# A nanobody against an isochorismatase-like domain

The target is a eukaryotic isochorismatase-like domain-containing protein.

Target sequence: MTSATVQLPRATALLVIDAQSGFNHGSYKGVASSTPECLPNIAKIIAAFRSALLPIIHIHHHSTNPKSVFHPGTNPDGVQVLPEAAPIPTEPVLIKNVNSGFIGTGLEQLLQDQKITTLVVVGLTTSHCVSTTVRMAGNLGWEVYLLRDATAMYPMPAAPGAPEGVKIFDAKTMHEVALTELHEEFATVVKTEEIILAVEDVGK

Starting nanobody, numbered sequentially rather than by an antibody scheme: EVQLVESGGGLVQAGGSLRLSCVASGIIISYAALAWYRQPPGNERDWVATISVGNTIYADSVKGRFTVSRDNAKNTLYLQMNSLEPEDTATYYCWDESSNIWGQGTLVTVSS

Co-folded model of the target and the binder:
């Protein structure tokens, strides 16, 4: 096992994606995620970035579907941020209504204005908003680190036409497949502790 | 402490226009996700619009008639309401998503 150290430039920002209370509502209510340590690790990495005075950008989903737990009109409690990821006034909060944090938001311009070259990504869910945002960030030329233990997935029903007897994929399988698809193609998948160590060394 | 103070409500004739203001303190309005909600008399609070960095989203009932904007120098959120209808009669509130703080509201009455 190598202890190869992640090194981050000063031009690094944290993206916190969809850490919202709607993941305790509706069909998510009472459903265990792939990653029980996800929210505690989000709180840890936020604290590390704040201590290092590195930018943190929060991205929240507001669905246009009135039936969604993330619709601001029919479920305003669901769009609320989870306490582990509560922003402070110096941290921008961006609202999206599709999976990518870049589409229809000021994210690209904000990152360019701050001359950010590197993104650390955490949040929900691994296969959807996290994956889409990471894939787009990679295509747009940012270096991306994705924290495997600060993102999570939920069980998903198999798509139509799946082999007989295949009805549901568990949360851990969905999570690991999503991470595998992203690793080295769009992002470097790492653990929260590796990034905390790297953040503590920024500018030395 | 986050504080939001709405103003600009009043009586307006159907078809008319009105601009509401929400003066904020304790937040940086250019970074915040803010919303307008309204509460018609005797009814529940309805979402009107949300603004964040590079994005503004409107409820279907107000699209094309209402516009949200910000003045960063004054730390003020605006709601420009055009082509007002009696159904727009409500107390209008601004709301800061991150703090979950509401303003006290400003009453808009649209006469037929």

Every structure here is predicted, and every binding outcome is computed from those structures rather than measured.

## Step 1: I27F

The binder's I27, in CDR1, only grazes target P89. With phenylalanine there, computed binding goes down. The ring finds no lasting partner, the neighbouring I28 loses target P89 and T90, and the binder's V53 loses its backbone hydrogen bond to target G106. The bulkier side chain may unsettle CDR1.

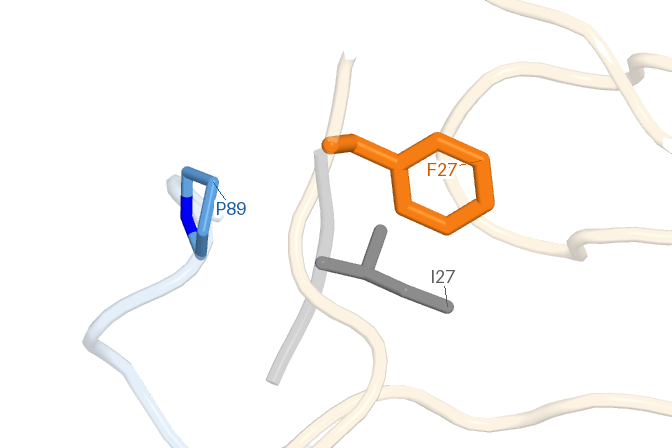
I27F beside target P89, with the old side chain in gray, the new one in orange and target residues in blue. Throughout, dashed lines are the polar contacts of just the one model drawn; the description keeps to bonds found in a majority of the models.

## Step 2: Y31R and G54R

Y31 in CDR1 rests against target T90 and P92 and makes a backbone hydrogen bond with V93. G54 in CDR2 skims target G104 to G106. The double substitution ranks far lower than the parent, which is still the starting design.

R31 keeps the tyrosine's contacts and adds a hydrogen bond to the target's T90 backbone. R54 reaches target G106 and Q109 and forms a salt bridge with D113, but the bond from binder V53 to target G106 disappears. The new polar contacts may not repay the cost of confining long, charged side chains.

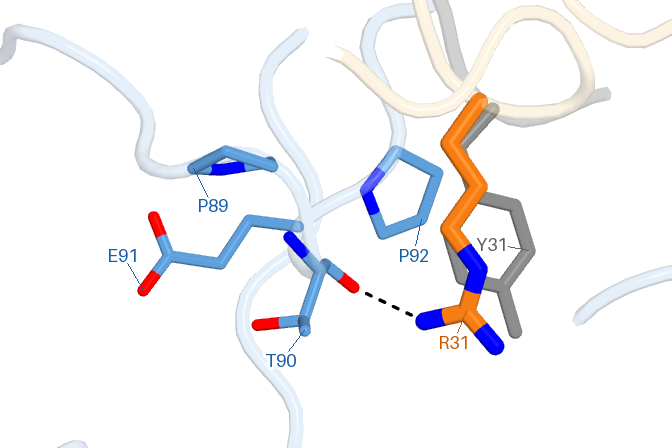
Y31R with target P89, T90, E91 and P92.

## Step 3: E97R

The binder's E97, in CDR3, lies against target H60 and hydrogen-bonds to H60 and H62. Reversing its charge sends computed binding sharply down. Arginine touches target H60, V79 and I95 and bonds to the V79 backbone, but the histidine hydrogen bonds are gone. These histidines probably favor an acceptor such as a carboxylate.

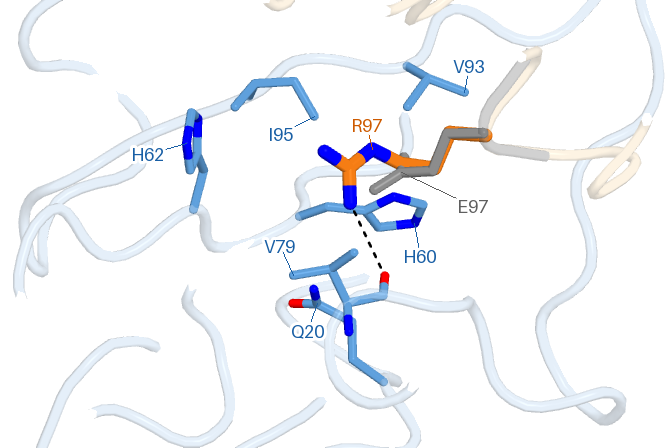
E97R among target H60, H62, V79 and I95.

## Step 4: S52T and N55L

These CDR2 residues each hydrogen-bond to the backbone of target I95. S52 also touches target L94 and I95, and N55 touches G104. The variant ranks well below the parent.

T52 bonds to the target's V93 backbone instead and loses L94, while L55 stays against G104 with no side-chain group to form a hydrogen bond. The bond from binder V53 to target G106 is also lost. CDR2 seems less well anchored, though either substitution could be responsible.

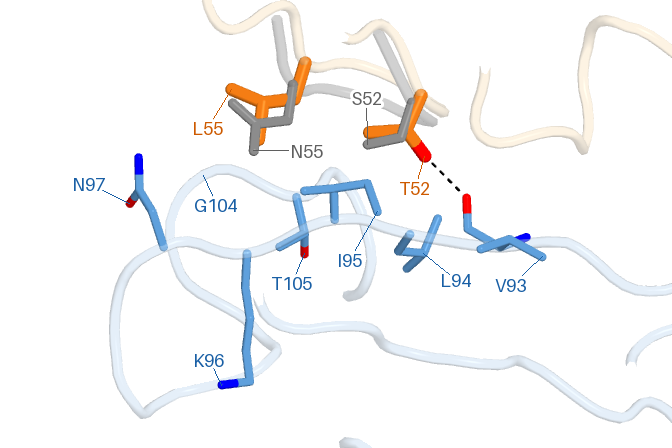
S52T and N55L near target V93, L94, I95 and G104.

## Step 5: A32N and N100T

A32 in CDR1 is at the fringe of target V93, while N100 in CDR3 touches and hydrogen-bonds to target Q80. Computed binding goes down steeply.

N32 merely brushes target P89, E91 and V93, and the shorter T100 holds no contact. Binder I28 also loses target P89 and T90, and S52 loses L94. The missing Q80 bond and a disturbed CDR1 are both plausible causes.

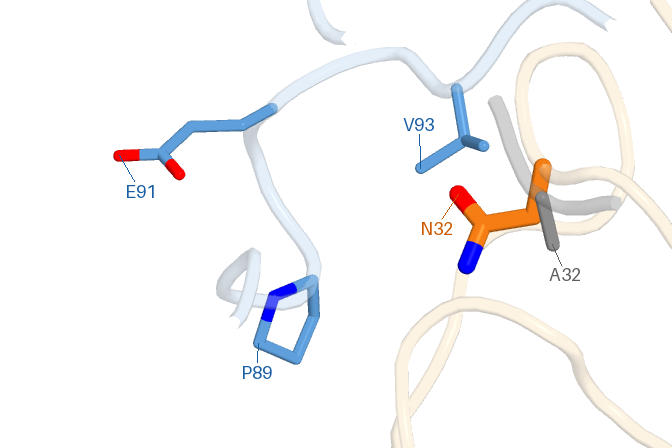
A32N near target P89, E91 and V93.

## Step 6: A33P

The methyl group of A33, in CDR1, sits against target V93 and I95. Proline at this position ranks far lower. It touches the same residues, so its contacts do not explain the drop. Proline removes a backbone NH and restricts the chain, which may strain this part of the binder.

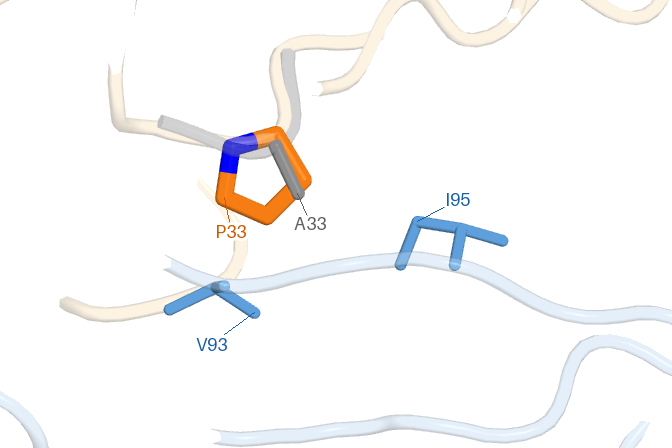
A33P against target V93 and I95.

## Step 7: A33L

The same alanine, facing target V93 and I95, now becomes leucine. Computed binding goes down by a wide margin. Leucine keeps those neighbours and reaches target H62, while binder Y31 gains target E91 and binder T50 gains I95. Despite the added contact, both replacements of A33 fare poorly, suggesting a snug site with little tolerance for bulk or backbone constraint.

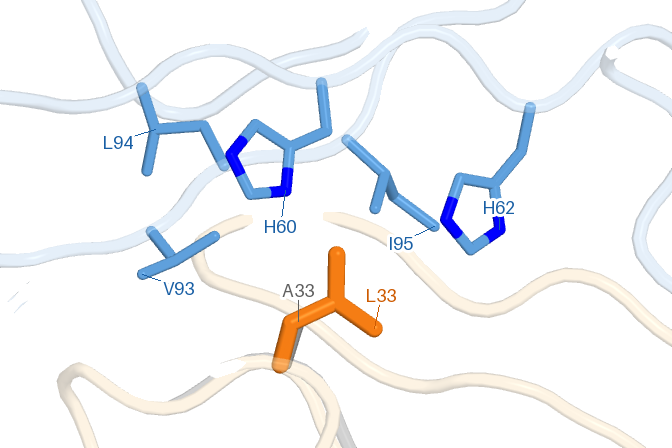
A33L with target H62, V93 and I95.

## Step 8: I28D and V53S

I28 in CDR1 covers target P89 and T90. V53 in CDR2 leans on target L94 and makes a backbone hydrogen bond with G106. With both made polar, the design ranks lower.

D28 retains only a faint contact with target P89. S53 leaves L94 and shifts its backbone bond to target V93, and binder S52 loses its bond to I95. Giving up hydrophobic cover is a likely cost, but the two effects cannot be separated.

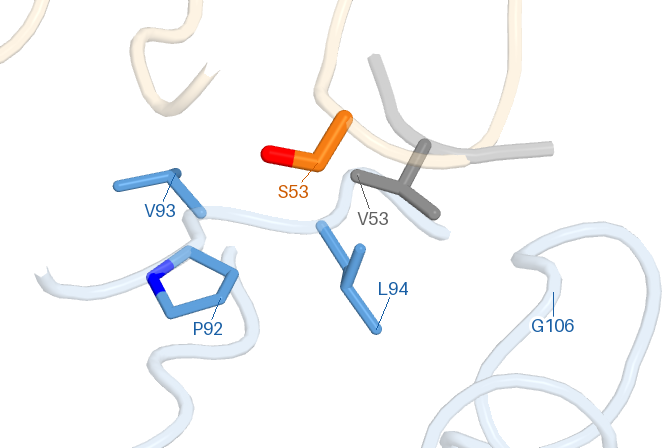
V53S near target V93, L94 and G106.

## Step 9: N55V and W95T

The binder's N55 bonds to the target's I95 backbone and touches G104. Its W95, in CDR3, lies against target V79 and Q80. The pair ranks far below the parent. No reliable arrangement of the complex emerges, so new contacts cannot be described. Losing a polar amide and a broad aromatic surface together may leave too little to position the binder.

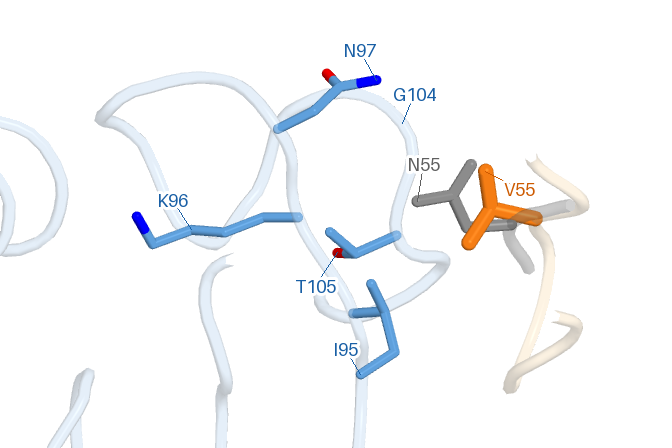
N55V with target I95 and G104.

## Step 10: Y31L

Y31 meets target T90 and P92, with its backbone hydrogen-bonded to V93. When leucine alone replaces it, computed binding goes up, and this design becomes the parent.

Leucine preserves all of these interactions, so the contacts do not account for the gain. A compact aliphatic group may simply fit the threonine and proline surface more comfortably. The V93 bond uses the main chain and needs no tyrosine.

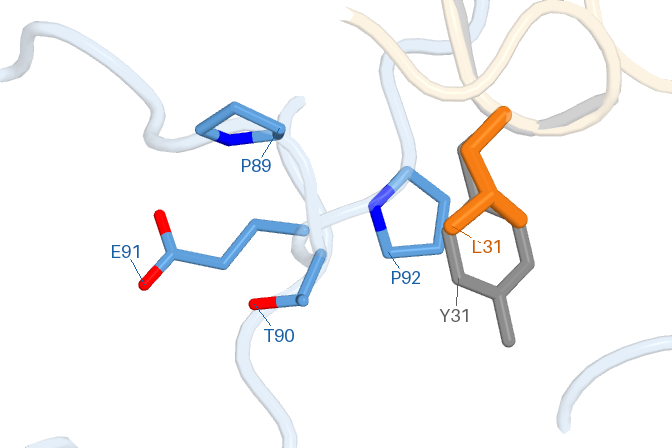
Y31L against target T90 and P92.

## Step 11: S52T

S52, which touches target L94 and I95 and bonds to the I95 backbone, now changes on its own. The result ranks much lower than the L31 parent.

Threonine keeps these contacts and adds a bond to the target's V93 backbone. However, binder W47 loses target G73, and binder N55 trades its bond to target I95 for one to G104. The extra methyl group may crowd a close fit against the target strand.

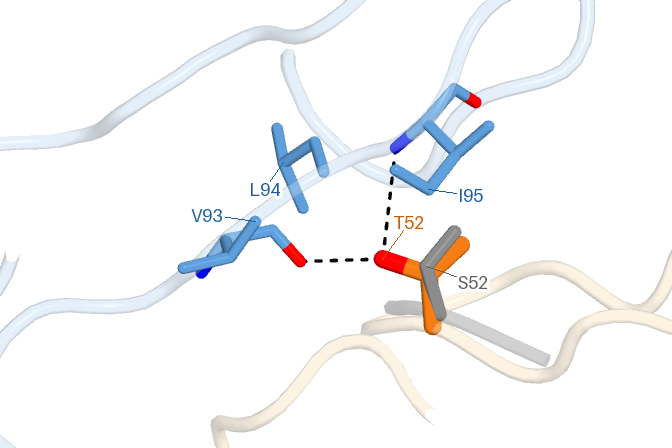
S52T beside target V93, L94 and I95.

## Step 12: L31M and E97F

L31 contacts target T90, P92 and V93, and the binder's E97 bonds to target H60 and H62. Computed binding goes down heavily.

Methionine reproduces the leucine's contacts. Phenylalanine lies against target H62 and V79 but cannot replace the histidine hydrogen bonds. Their loss, also seen with arginine, is the likelier cause, although methionine may contribute.

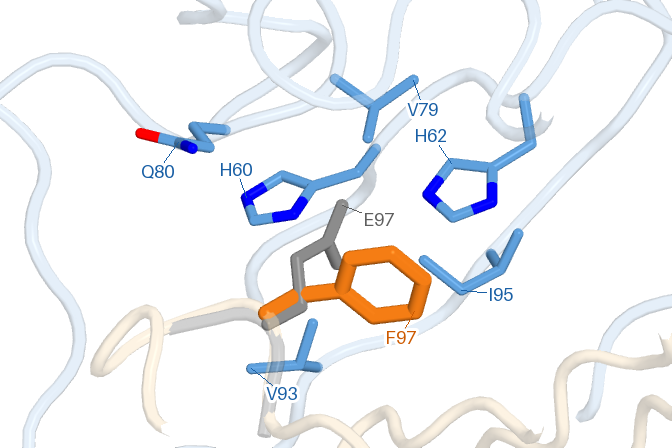
E97F among target H60, H62 and V79.

## Step 13: S52D

Aspartate replaces the serine that touches target L94 and bonds to the I95 backbone. This design ranks far lower. D52 retains the serine's contacts, but binder V53 loses its bond to target G106, and binder N55 switches its bond from target I95 to G104. As with threonine, a larger group seems to disturb CDR2, and partly burying a charge could add to the cost.

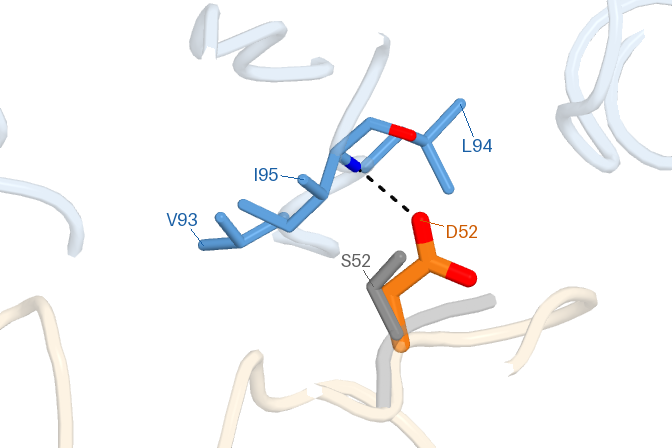
S52D beside target V93, L94 and I95.

## Step 14: A32L and N55L

A32 has only marginal contact with target V93, while N55 engages target I95 and G104. With leucine at both positions, computed binding goes down sharply, and the complex cannot be modelled with confidence. Every hydrophobic replacement of N55 so far accompanies a large drop, hinting that its amide matters, but each comes with a second substitution.

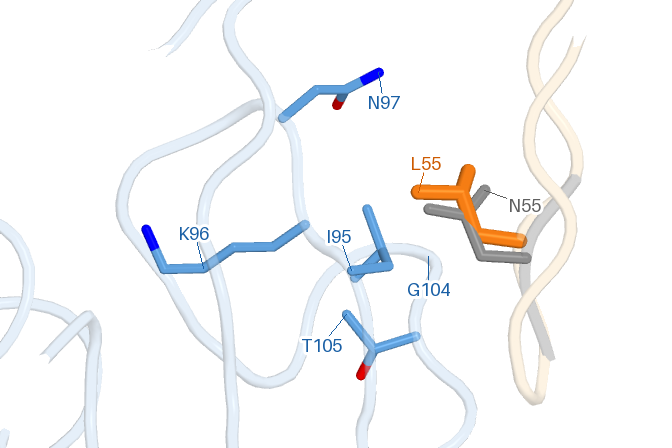
N55L with target I95 and G104.

## Step 15: L31Y and N55Q

L31, against target T90 and P92, reverts to tyrosine. N55, bonded to the target's I95 backbone, becomes the longer glutamine. The variant ranks below the parent.

Y31 makes the same contacts as leucine, while Q55 touches target G104 and bonds to its backbone in place of I95. Undoing step 10 could explain the decline by itself, so the effect of glutamine remains uncertain.

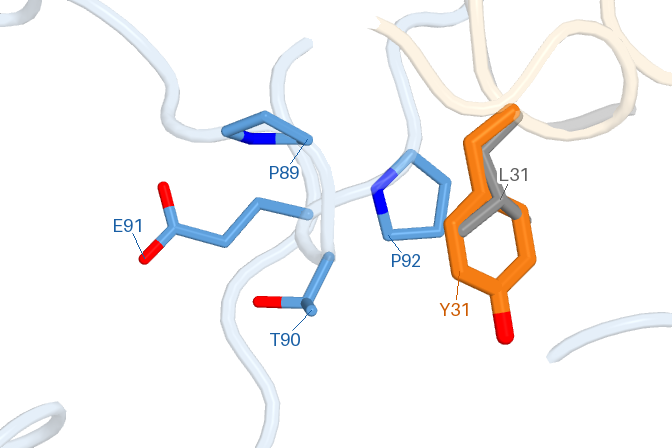
L31Y against target T90 and P92.

## Step 16: I57D and S98G

I57 in CDR2 rests against the target's N97, and S98 in CDR3 against target P87. Computed binding goes up, and both substitutions pass into the new parent alongside L31.

D57 hydrogen-bonds to target N97, while G98 only brushes V81 and P87. The binder's E97 settles against target H62, and its N55 now touches target I95 and bonds to the G104 backbone instead. Aspartate plausibly suits an amide neighbour better than isoleucine does, and glycine may let CDR3 relax, but neither is tested alone.

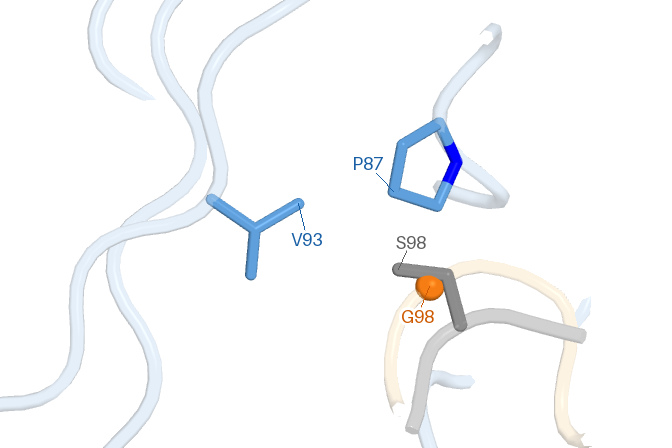
S98G near target P87 and V93.

## Step 17: S52D and D57P

S52 lies along target L94 and I95, bonding to the latter's backbone, and D57 bonds to target N97. Replacing both leaves the design ranked far lower than the parent.

D52 keeps the I95 bond but loses L94, and P57 makes no persistent contact. Binder V53 again loses its bond to target G106. S52D is already costly alone, so the drop does not reveal how much the N97 bond is worth.

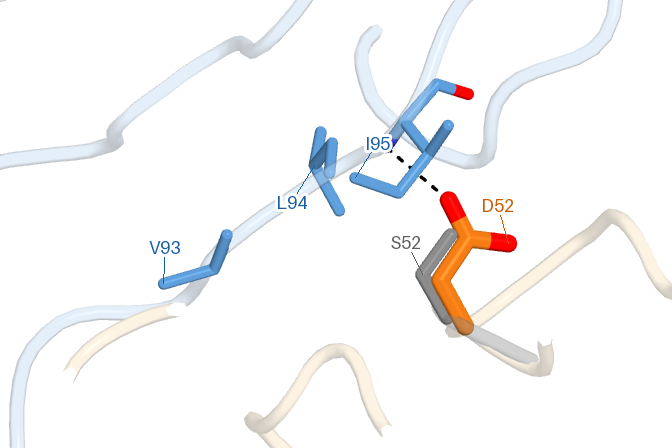
S52D with target V93, L94 and I95.

## The final design

The best design comes from step 16 and carries Y31L, I57D and S98G. It ranks far higher than the start, and its interface is predicted with confidence.

Final sequence: EVQLVESGGGLVQAGGSLRLSCVASGIIISLAALAWYRQPPGNERDWVATISVGNTDYADSVKGRFTVSRDNAKNTLYLQMNSLEPEDTATYYCWDEGSNIWGQGTLVTVSS

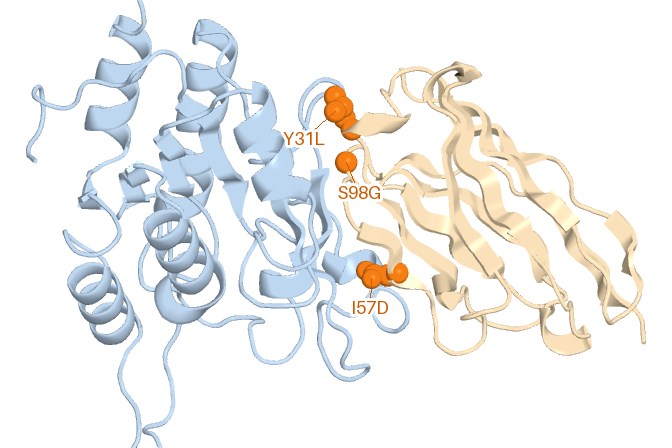
The whole final complex, with the target in pale blue, the binder in pale orange and side chains that differ from the start as orange spheres.

## What this target wants from a binder

The predictions favor a close fit along the target strand from V93 to I95. The binder's A33 and S52 suit this site at their present small size, and its backbone at positions 31 and 53 hydrogen-bonds to target V93 and G106. Hydrophobic side chains flank them: I28 and L31 cover target P89, T90 and P92, and V53 meets L94 and L110. Leucine is preferred to tyrosine at 31.

Among polar contacts, the clearest predicted preference is for glutamate at binder position 97, facing target H60 and H62. The binder's N55 bonds to the target's G104 backbone, D57 to N97, and N100 to Q80. Support for these, and for G98, comes only from paired substitutions. The same holds for binder W95 against target V79, while framework Y37 and W47, around target P72, are untested.

The predictions argue against phenylalanine at binder position 27, proline or leucine at 33, threonine or aspartate at 52, and removing the carboxylate at 97. Less firmly, they discourage enlarging A32 or making position 55 hydrophobic. Several variants add contacts and still rank lower, so the models appear to favor fit and well-matched polar groups over extra contact alone.